# Fitting a minibinder to a DUF2513 protein

The surface this binder covers is mostly loop. It offers tryptophan, tyrosine, proline and leucine side chains, interspersed with acidic residues and an arginine. It belongs to a DUF2513 domain-containing protein from Mycolicibacterium, and the 74-residue minibinder meets it with its second and fourth helices.

Target sequence: MTEPVSAAQNTLRSEILDAASHDWVPMIEVDQIVTQQQLAAGDGERFDLVTSVVRTMLQEGLVSVGDLPGDGAETPDWGLSPDASVERIRGMYVDRHGEPEEWQYRIWFGLALGGDVRATSAG

Starting binder: SSPFSDLFDVKEDDDALQIRIARHMYETRNNPELAIELIEFLIDLLKKHPDELSESNIRFIIFIIGKLIEKLNQ

Predicted structure:
Amino acid sequence: MTEPVSAAQNTLRSEILDAASHDWVPMIEVDQIVTQQQLAAGDGERFDLVTSVVRTMLQEGLVSVGDLPGDGAETPDWGLSPDASVERIRGMYVDRHGEPEEWQYRIWFGLALGGDVRATSAG
Amino acid sequence: SSPFSDLFDVKEDDDALQIRIARHMYETRNNPELAIELIEFLIDLLKKHPDELSESNIRFIIFIIGKLIEKLNQ
Repeated sequence: MTEPVSAAQNTLRSEILDAASHDWVPMIEVDQIVTQQQLAAGDGERFDLVTSVVRTMLQEGLVSVGDLPGDGAETPDWGLSPDASVERIRGMYVDRHGEPEEWQYRIWFGLALGGDVRATSAG
Repeated sequence: SSPFSDLFDVKEDDDALQIRIARHMYETRNNPELAIELIEFLIDLLKKHPDELSESNIRFIIFIIGKLIEKLNQ
């Protein structure tokens, strides 16, 4: 069963896509969008929102997620399924949220082919 | 004194240096004066420490300089 899409989910998705259309997006930016736009009241709601939005964006092919690209790689990409990627994000961002150096600049998002099409057609 | 002083340890693991560079790229994204300073610092790093940087780090630094220049032209 898929859960209903909320206004907060739509906002976070749109902000991630906009940011990714300009450059790679570190996890700290995803977290800061939630804070700056007041999309969640507490940590539990924050974690559910972020993991749910990221999962659907990966499933829809809008973004890729991975380590910082090195040696000329074009996009962050762990090469994992969306569910496996979310579980890795959970182990870093959720389980170690109080250790920001373990996730803030160690998880990166890049625009994927589906995201390019969505971004250019939104005119 | 320098906002980029944590980049002086160029002998660390390649991933650690590249993460610090990318952090500075991100943190300077809304401050073009600091972004220019980062570019200058990265160029200086290439000039003064060529024997201490791995080939992977050299390629990454050059790539990041290019990205910073592109962002400044936006």

Each round alters the current lead, the best design so far, and is judged against it. All structures and outcomes here are computed predictions, not measurements.

## Round 1: Arg23Gln, Tyr26Ile, Phe60Trp

On binder helix 2, Arg23 rests against the target's Tyr105, while Tyr26 lies among target Pro26, Glu29 and Tyr105. Phe60, on helix 4, meets target Leu68.

Predicted binding falls sharply. Gln23 keeps its partner and Trp60 adds target Trp24, but Ile26 trades Glu29 and Tyr105 for target Trp108. Losing the tyrosine ring may be the cause, though the changes are not separated here.

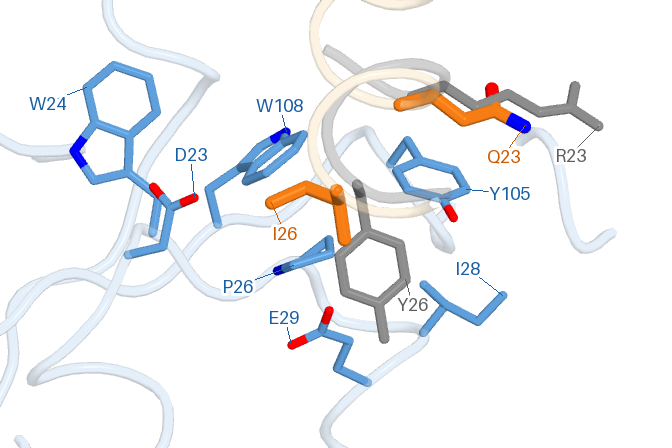
Tyr26Ile and Arg23Gln, with old side chains in gray, new ones in orange, and target residues including Pro26, Glu29 and Tyr105 in blue. In every panel, a dashed line is a polar contact in that particular model; a bond that most other predictions lack is treated as absent in the text.

## Round 2: Arg23Lys, Tyr26Glu, Lys67Arg

The same helix 2 pair beside target Tyr105 changes along with Lys67, a helix 4 residue that forms a salt bridge with target Asp23 and leans on Trp24.

The result is a large reduction in predicted binding. The binder docks differently: Lys23 has no stable partner, Glu26 grazes target Ile28 and Gln104, and Arg67 pairs with target Glu29. Helix 2 may have lost its anchor.

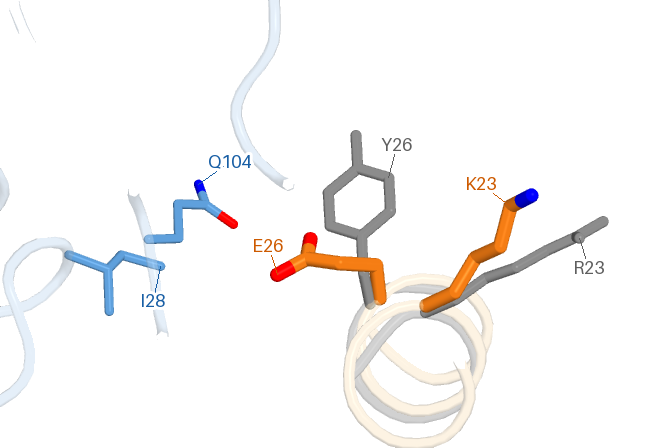
Tyr26Glu and Arg23Lys near target Ile28 and Gln104, with the old binder laid onto the new pose.

## Round 3: Tyr26Glu

Now only the tyrosine against target Pro26, Glu29 and Tyr105 is replaced.

That alone greatly reduces predicted binding, and the binder can no longer be placed reliably. Glutamate removes the ring and would bring a negative charge near target Glu29, both plausible penalties.

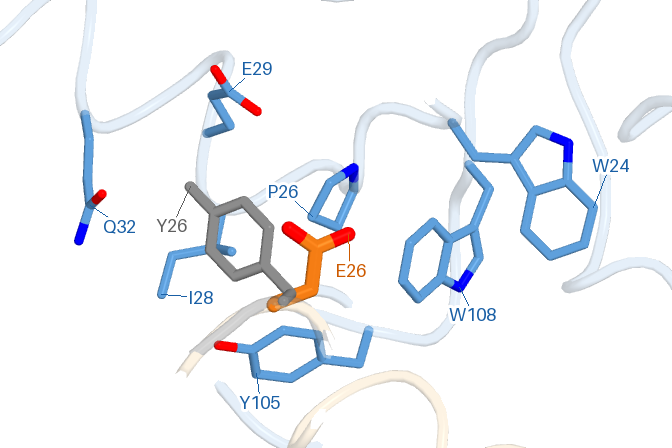
Tyr26Glu laid onto the earlier pose, near target Pro26, Glu29 and Tyr105.

## Round 4: Tyr26Leu

Leucine, hydrophobic but not aromatic, takes the tyrosine's place beside target Pro26, Glu29 and Tyr105.

Predicted binding is reduced. Leu26 touches target Asp23, Pro26 and Trp108, and binder Arg29 gains a salt bridge to target Glu29. These contacts apparently cannot replace a ring that reaches Tyr105.

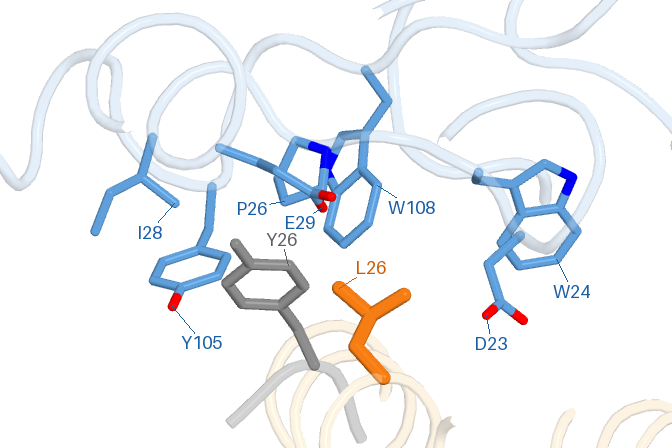
Tyr26Leu with target Asp23, Pro26, Tyr105 and Trp108.

## Round 5: Lys67Ser

Binder Lys67 pairs with target Asp23 and lies along Trp24. Serine is much shorter and uncharged.

Predicted binding is essentially unchanged. Ser67 loses the salt bridge and only brushes Trp24, while binder Phe63 gains contact with target Pro69, which may compensate. The change is not kept.

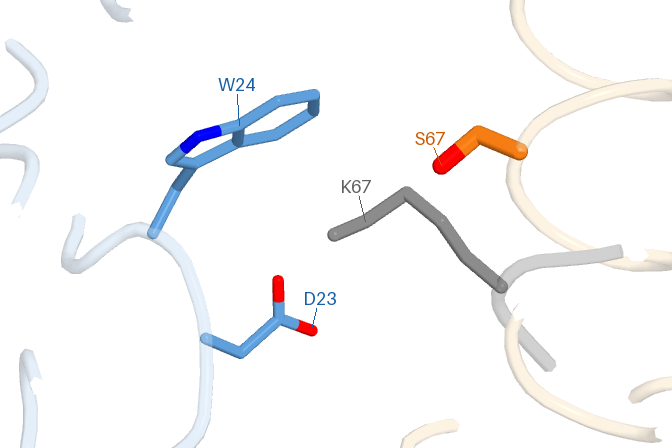
Lys67Ser beside target Asp23 and Trp24.

## Round 6: Ile19Tyr, Tyr26Met, Phe63Met

Ile19 on helix 2 contacts target Arg106, Tyr26 covers the patch around target Pro26, and Phe63 on helix 4 sits against target Trp24.

Predicted binding drops steeply, leaving no trustworthy arrangement to inspect. Removing an aromatic contact from both helices may be too much, but no single change can be blamed.

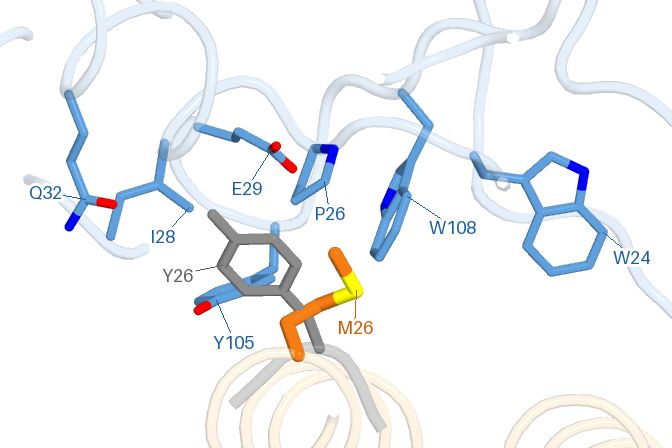
Tyr26Met with target Pro26, Glu29 and Tyr105.

## Round 7: Gln18Arg

Gln18, on binder helix 2, makes only glancing contact with target Leu68.

With arginine there, predicted binding stays about level. The new side chain also just skims Leu68, suggesting a peripheral position. The starting design remains the current lead.

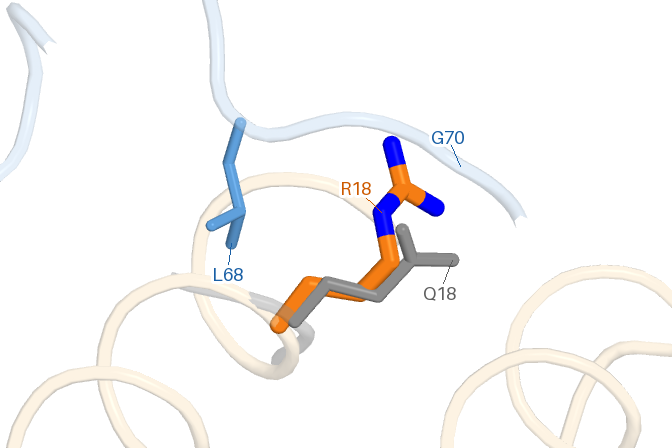
Gln18Arg near target Leu68 and Gly70.

## Round 8: Ile19Tyr, Tyr26His, Ile64Phe

Binder Ile19 touches target Arg106, and Tyr26 meets target Pro26, Glu29 and Tyr105. Ile64, on helix 4, has no regular partner.

Together the changes reduce predicted binding. Yet Tyr19 adds Tyr105, Phe64 reaches target Trp24 and Leu68, and His26 keeps Pro26 while hydrogen bonding to Glu29 and Tyr105. These contacts do not explain the loss.

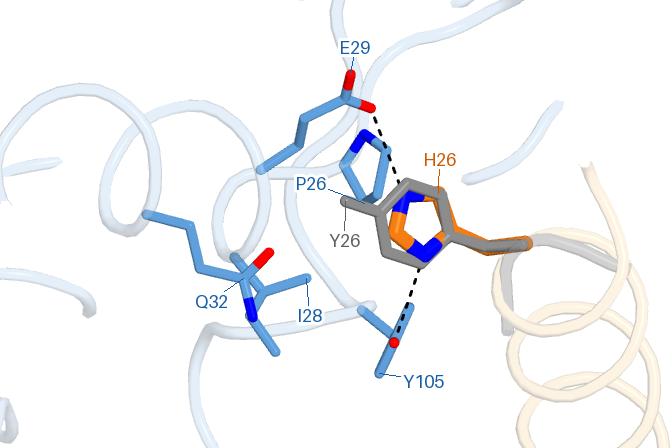
Tyr26His among target Pro26, Glu29 and Tyr105.

## Round 9: Arg23Asp

The binder's Arg23, which lies against target Tyr105, becomes short and negatively charged.

Predicted binding is greatly reduced, and the binder's position becomes uncertain. Aspartate probably offers too little nonpolar surface to the ring, and its charge may be unwelcome on a fairly acidic target surface.

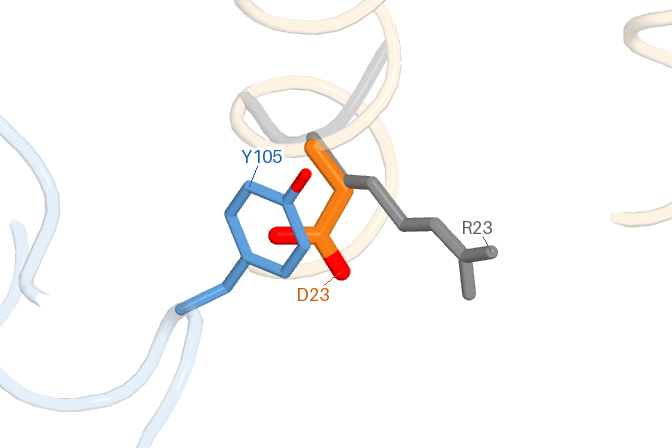
Arg23Asp laid onto the earlier pose, beside target Tyr105.

## Round 10: Glu27Arg, Phe60Leu, Lys67Glu

Glu27 on helix 2 lightly touches target Tyr105. On helix 4, Phe60 meets target Leu68 and Lys67 pairs with target Asp23.

A large loss of predicted binding follows, with no dependable docking. Since serine is tolerated at 67, repulsion between Glu67 and Asp23 is a likelier cause than the missing salt bridge, though the other changes may contribute.

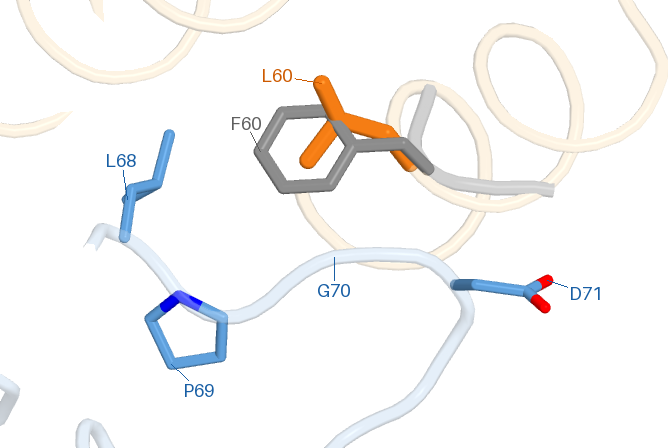
Phe60Leu laid onto the earlier pose, by target Leu68 through Asp71.

## Round 11: Lys67Arg

The binder lysine that contacts target Asp23 and Trp24 becomes arginine, this time on its own.

Predicted binding improves, and this becomes the current lead. Arg67 keeps both contacts, while binder Met25 gains target Leu68 and binder Phe63 gains target Pro69. Arginine's broad, flat charged group may suit an acid next to an aromatic ring, letting the helices settle. The loss in round 2 therefore probably comes from the accompanying changes.

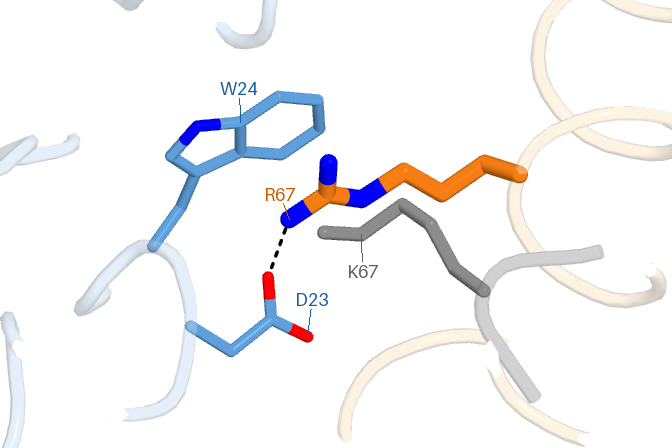
Lys67Arg beside target Asp23 and Trp24.

## Round 12: Ala22Leu, Tyr26Ser, Lys71Asn

In the current lead, Ala22 on helix 2 sits just within reach of target Leu68 and Trp108. Tyr26 adds a hydrogen bond with target Glu29 to its earlier contacts, and Lys71 on helix 4 pairs with target Asp23.

Predicted binding is far weaker, and no clear placement emerges. The lost ring, the lost charge and crowding at 22 are all possible causes.

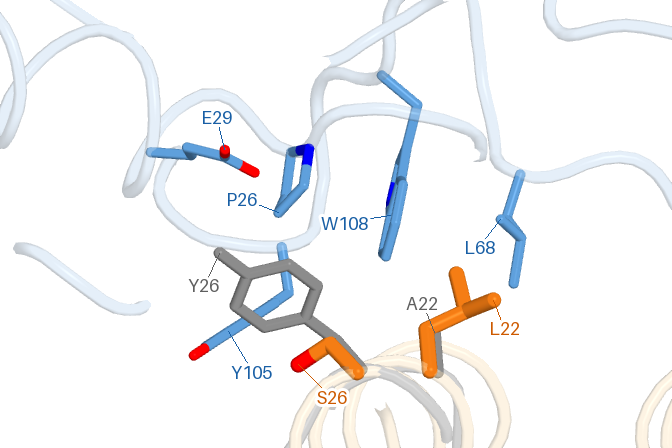
Tyr26Ser and Ala22Leu laid onto the earlier pose, with target Pro26, Glu29, Leu68 and Trp108.

## Round 13: Ile19Leu, Arg23Ile, Glu27Gln

All three binder residues border target Tyr105, Glu27 only faintly, and Ile19 also touches target Arg106.

This set lowers predicted binding. Each replacement still meets Tyr105, but Leu19 exchanges Arg106 for target Leu68, and binder Asp15 loses its salt bridge to Arg106. A looser hold on that arginine may be responsible.

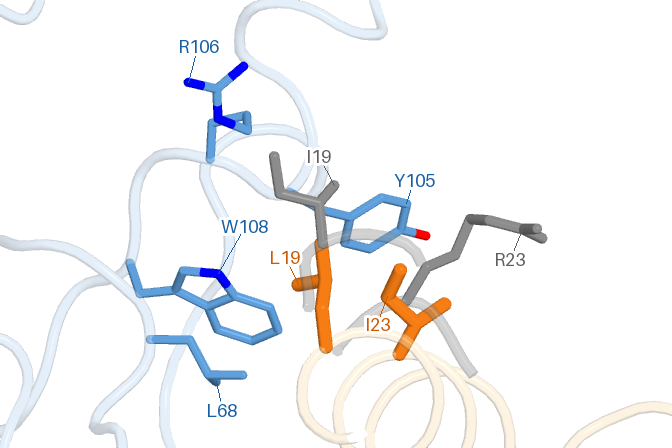
Ile19Leu and Arg23Ile with target Leu68, Tyr105 and Arg106.

## Round 14: Gln18Arg, Ser56Glu, Phe60Arg

In the current lead, neither Gln18 nor helix 4's Ser56 consistently touches the target, while Phe60 rests on target Leu68.

Predicted binding is improved, and all three changes carry forward. The contacts do not show why: Glu56 and Arg60 find no lasting partner, and Arg18 sits near target Arg106, a like charge. Gln18Arg was neutral in the starting design, and none of the three can take individual credit here.

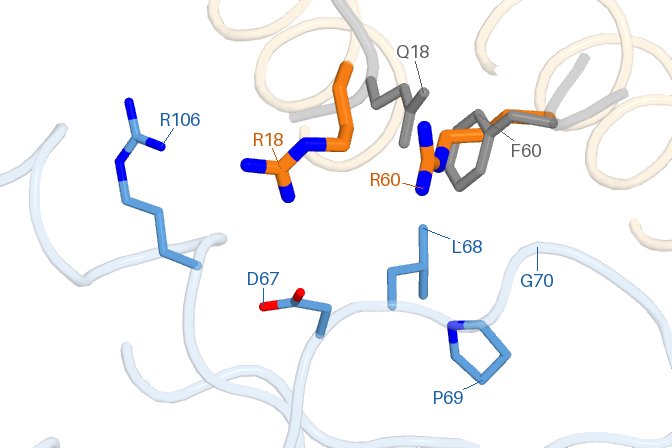
Phe60Arg and Gln18Arg with target Asp67, Leu68 and Arg106.

## Round 15: Ile19Val, Arg20Leu, Arg23Lys

Along binder helix 2, Ile19 contacts target Tyr105 and Arg106, Arg20 has no stable partner, and Arg23 leans on Tyr105.

Predicted binding holds steady, so the current lead stays. Val19 retains Arg106, Lys23 retains Tyr105, and Leu20 remains unengaged. The conservative swaps at 19 and 23 seem to preserve what matters.

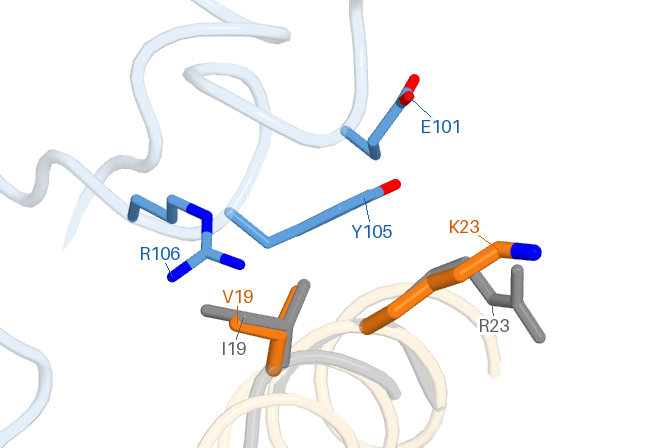
Ile19Val and Arg23Lys near target Glu101, Tyr105 and Arg106.

## Round 16: Asp15Asn, Tyr26His, Arg59Met

On helix 2, Asp15 forms a salt bridge with target Arg106 and Tyr26 occupies its patch by target Pro26. Arg59, on helix 4, grazes target Gly70.

Here predicted binding falls a long way. His26 keeps much of the tyrosine's contact, including the hydrogen bond to target Glu29, and Met59 brushes target Asp71. However, Asn15 loses the salt bridge and binder Ile19 slips off target Tyr105. Those losses may compound the effect of a smaller ring.

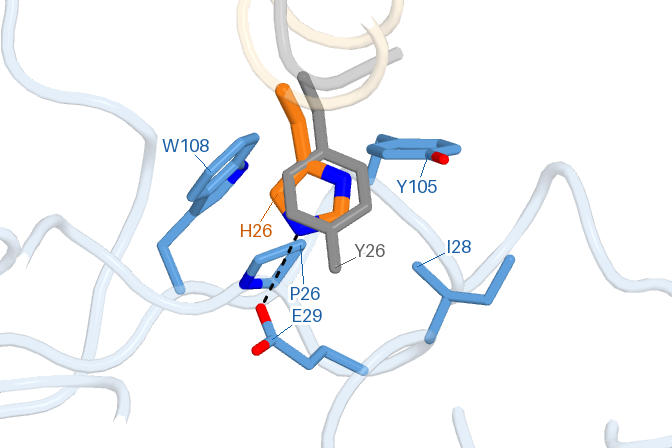
Tyr26His with target Pro26, Glu29, Tyr105 and Trp108.

## Round 17: Arg18Tyr, Ala22Ile, Arg60Lys

Binder Arg18 lies near target Arg106, Ala22 fits against target Trp108, and Arg60 makes no persistent contact.

The combination strongly reduces predicted binding. Tyr18 skims target Leu68 and Lys60 stays free. Ile22 touches both Leu68 and Trp108, while binder Met25 loses Leu68. A bulky, branched residue at 22 may displace its neighbor, although that change is not isolated.

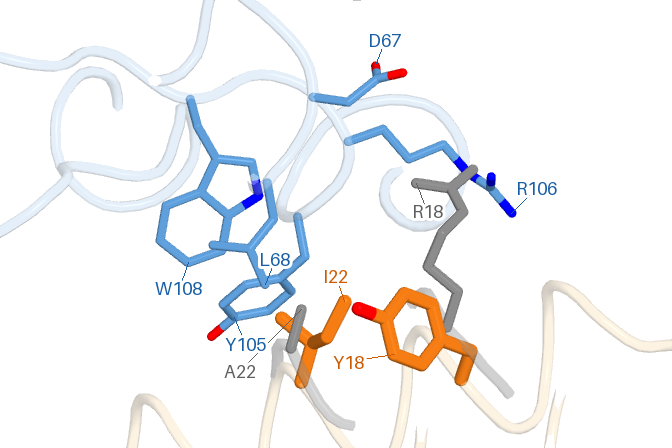
Ala22Ile and Arg18Tyr with target Leu68, Arg106 and Trp108.

## Round 18: Arg23Lys

The binder arginine resting on target Tyr105 becomes lysine, with nothing else altered.

There is no appreciable change in predicted binding, and arginine stays. Lys23 makes the same contact, so either long, positive side chain appears to serve.

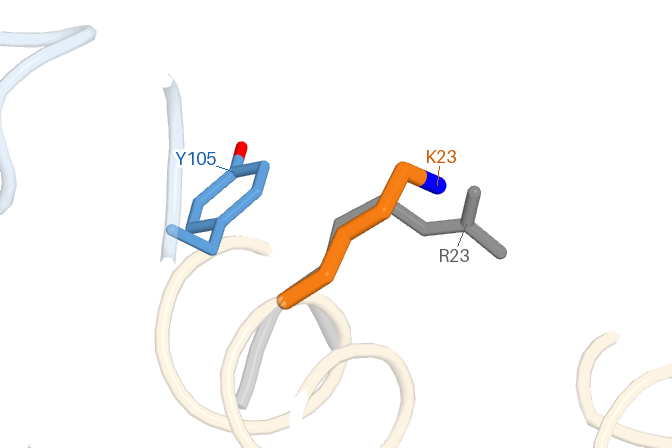
Arg23Lys beside target Tyr105.

## Round 19: Arg18His, Arg59Tyr, Ile64Thr

Binder Arg18 is close to target Arg106, while Arg59 and Ile64 lightly touch target Gly70 and Leu68, respectively.

Predicted binding declines. Tyr59 settles against target Gly70 and Asp71, but His18 and Thr64 have no stable partners, and binder Asp15 loses its salt bridge to Arg106. That loss, shared with rounds 13 and 16, may outweigh the new contact.

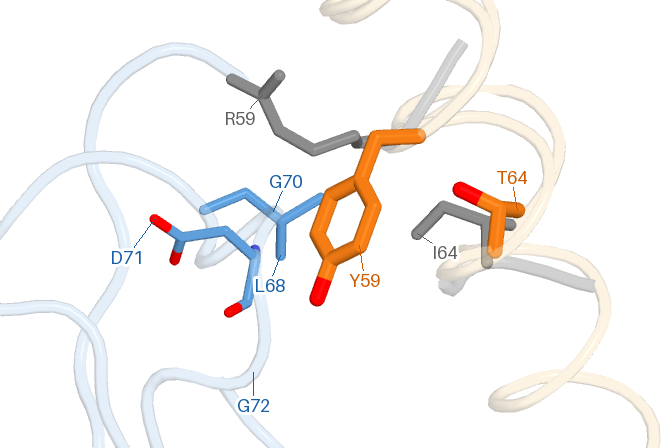
Arg59Tyr and Ile64Thr with target Leu68, Gly70 and Asp71.

## What this target wants

The best design comes from round 14. It carries Gln18Arg, Ser56Glu, Phe60Arg and Lys67Arg, with improved predicted binding over the start and a confidently modelled interface.

Final binder: SSPFSDLFDVKEDDDALRIRIARHMYETRNNPELAIELIEFLIDLLKKHPDELSEENIRRIIFIIGRLIEKLNQ

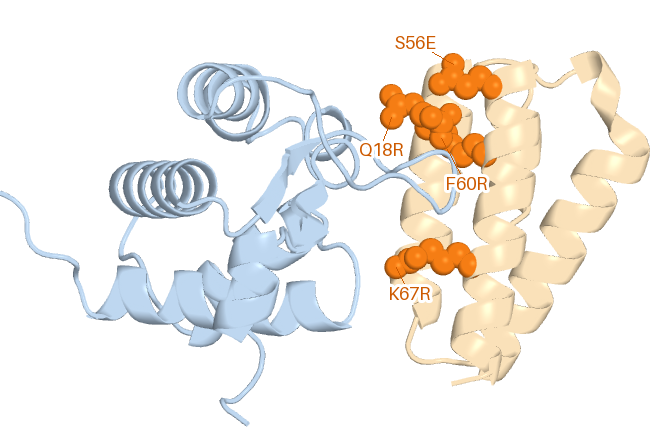
The final complex, with the target in pale blue, the binder in pale orange, and side chains that differ from the start as orange spheres.

On binder helix 2, the predictions favor tyrosine at 26, where it contacts target Pro26 and Tyr105 and hydrogen bonds to Glu29. Every design replacing it fares worse, though only glutamate and leucine are tested alone. Position 23 suits arginine or lysine against target Tyr105. Evidence from combined changes also favors Asp15 paired with target Arg106, isoleucine or valine at 19, and a small residue at 22 that leaves room for binder Met25 against target Leu68 and Trp108.

On helix 4, the predictions prefer arginine at 67, beside target Asp23 and Trp24. Binder Phe63 covers target Trp24, Pro69 and Gly70, while binder Lys71 pairs with target Asp23 and hydrogen bonds to the His22 backbone. Both look worth keeping, though neither is changed alone. An aromatic residue at 60 appears dispensable.

The clearest things to avoid are acidic residues at binder positions 23 and 26. Less certainly, the predictions also disfavor an acid at 67, bulk at 22, and changes that pull Asp15 away from the target's Arg106.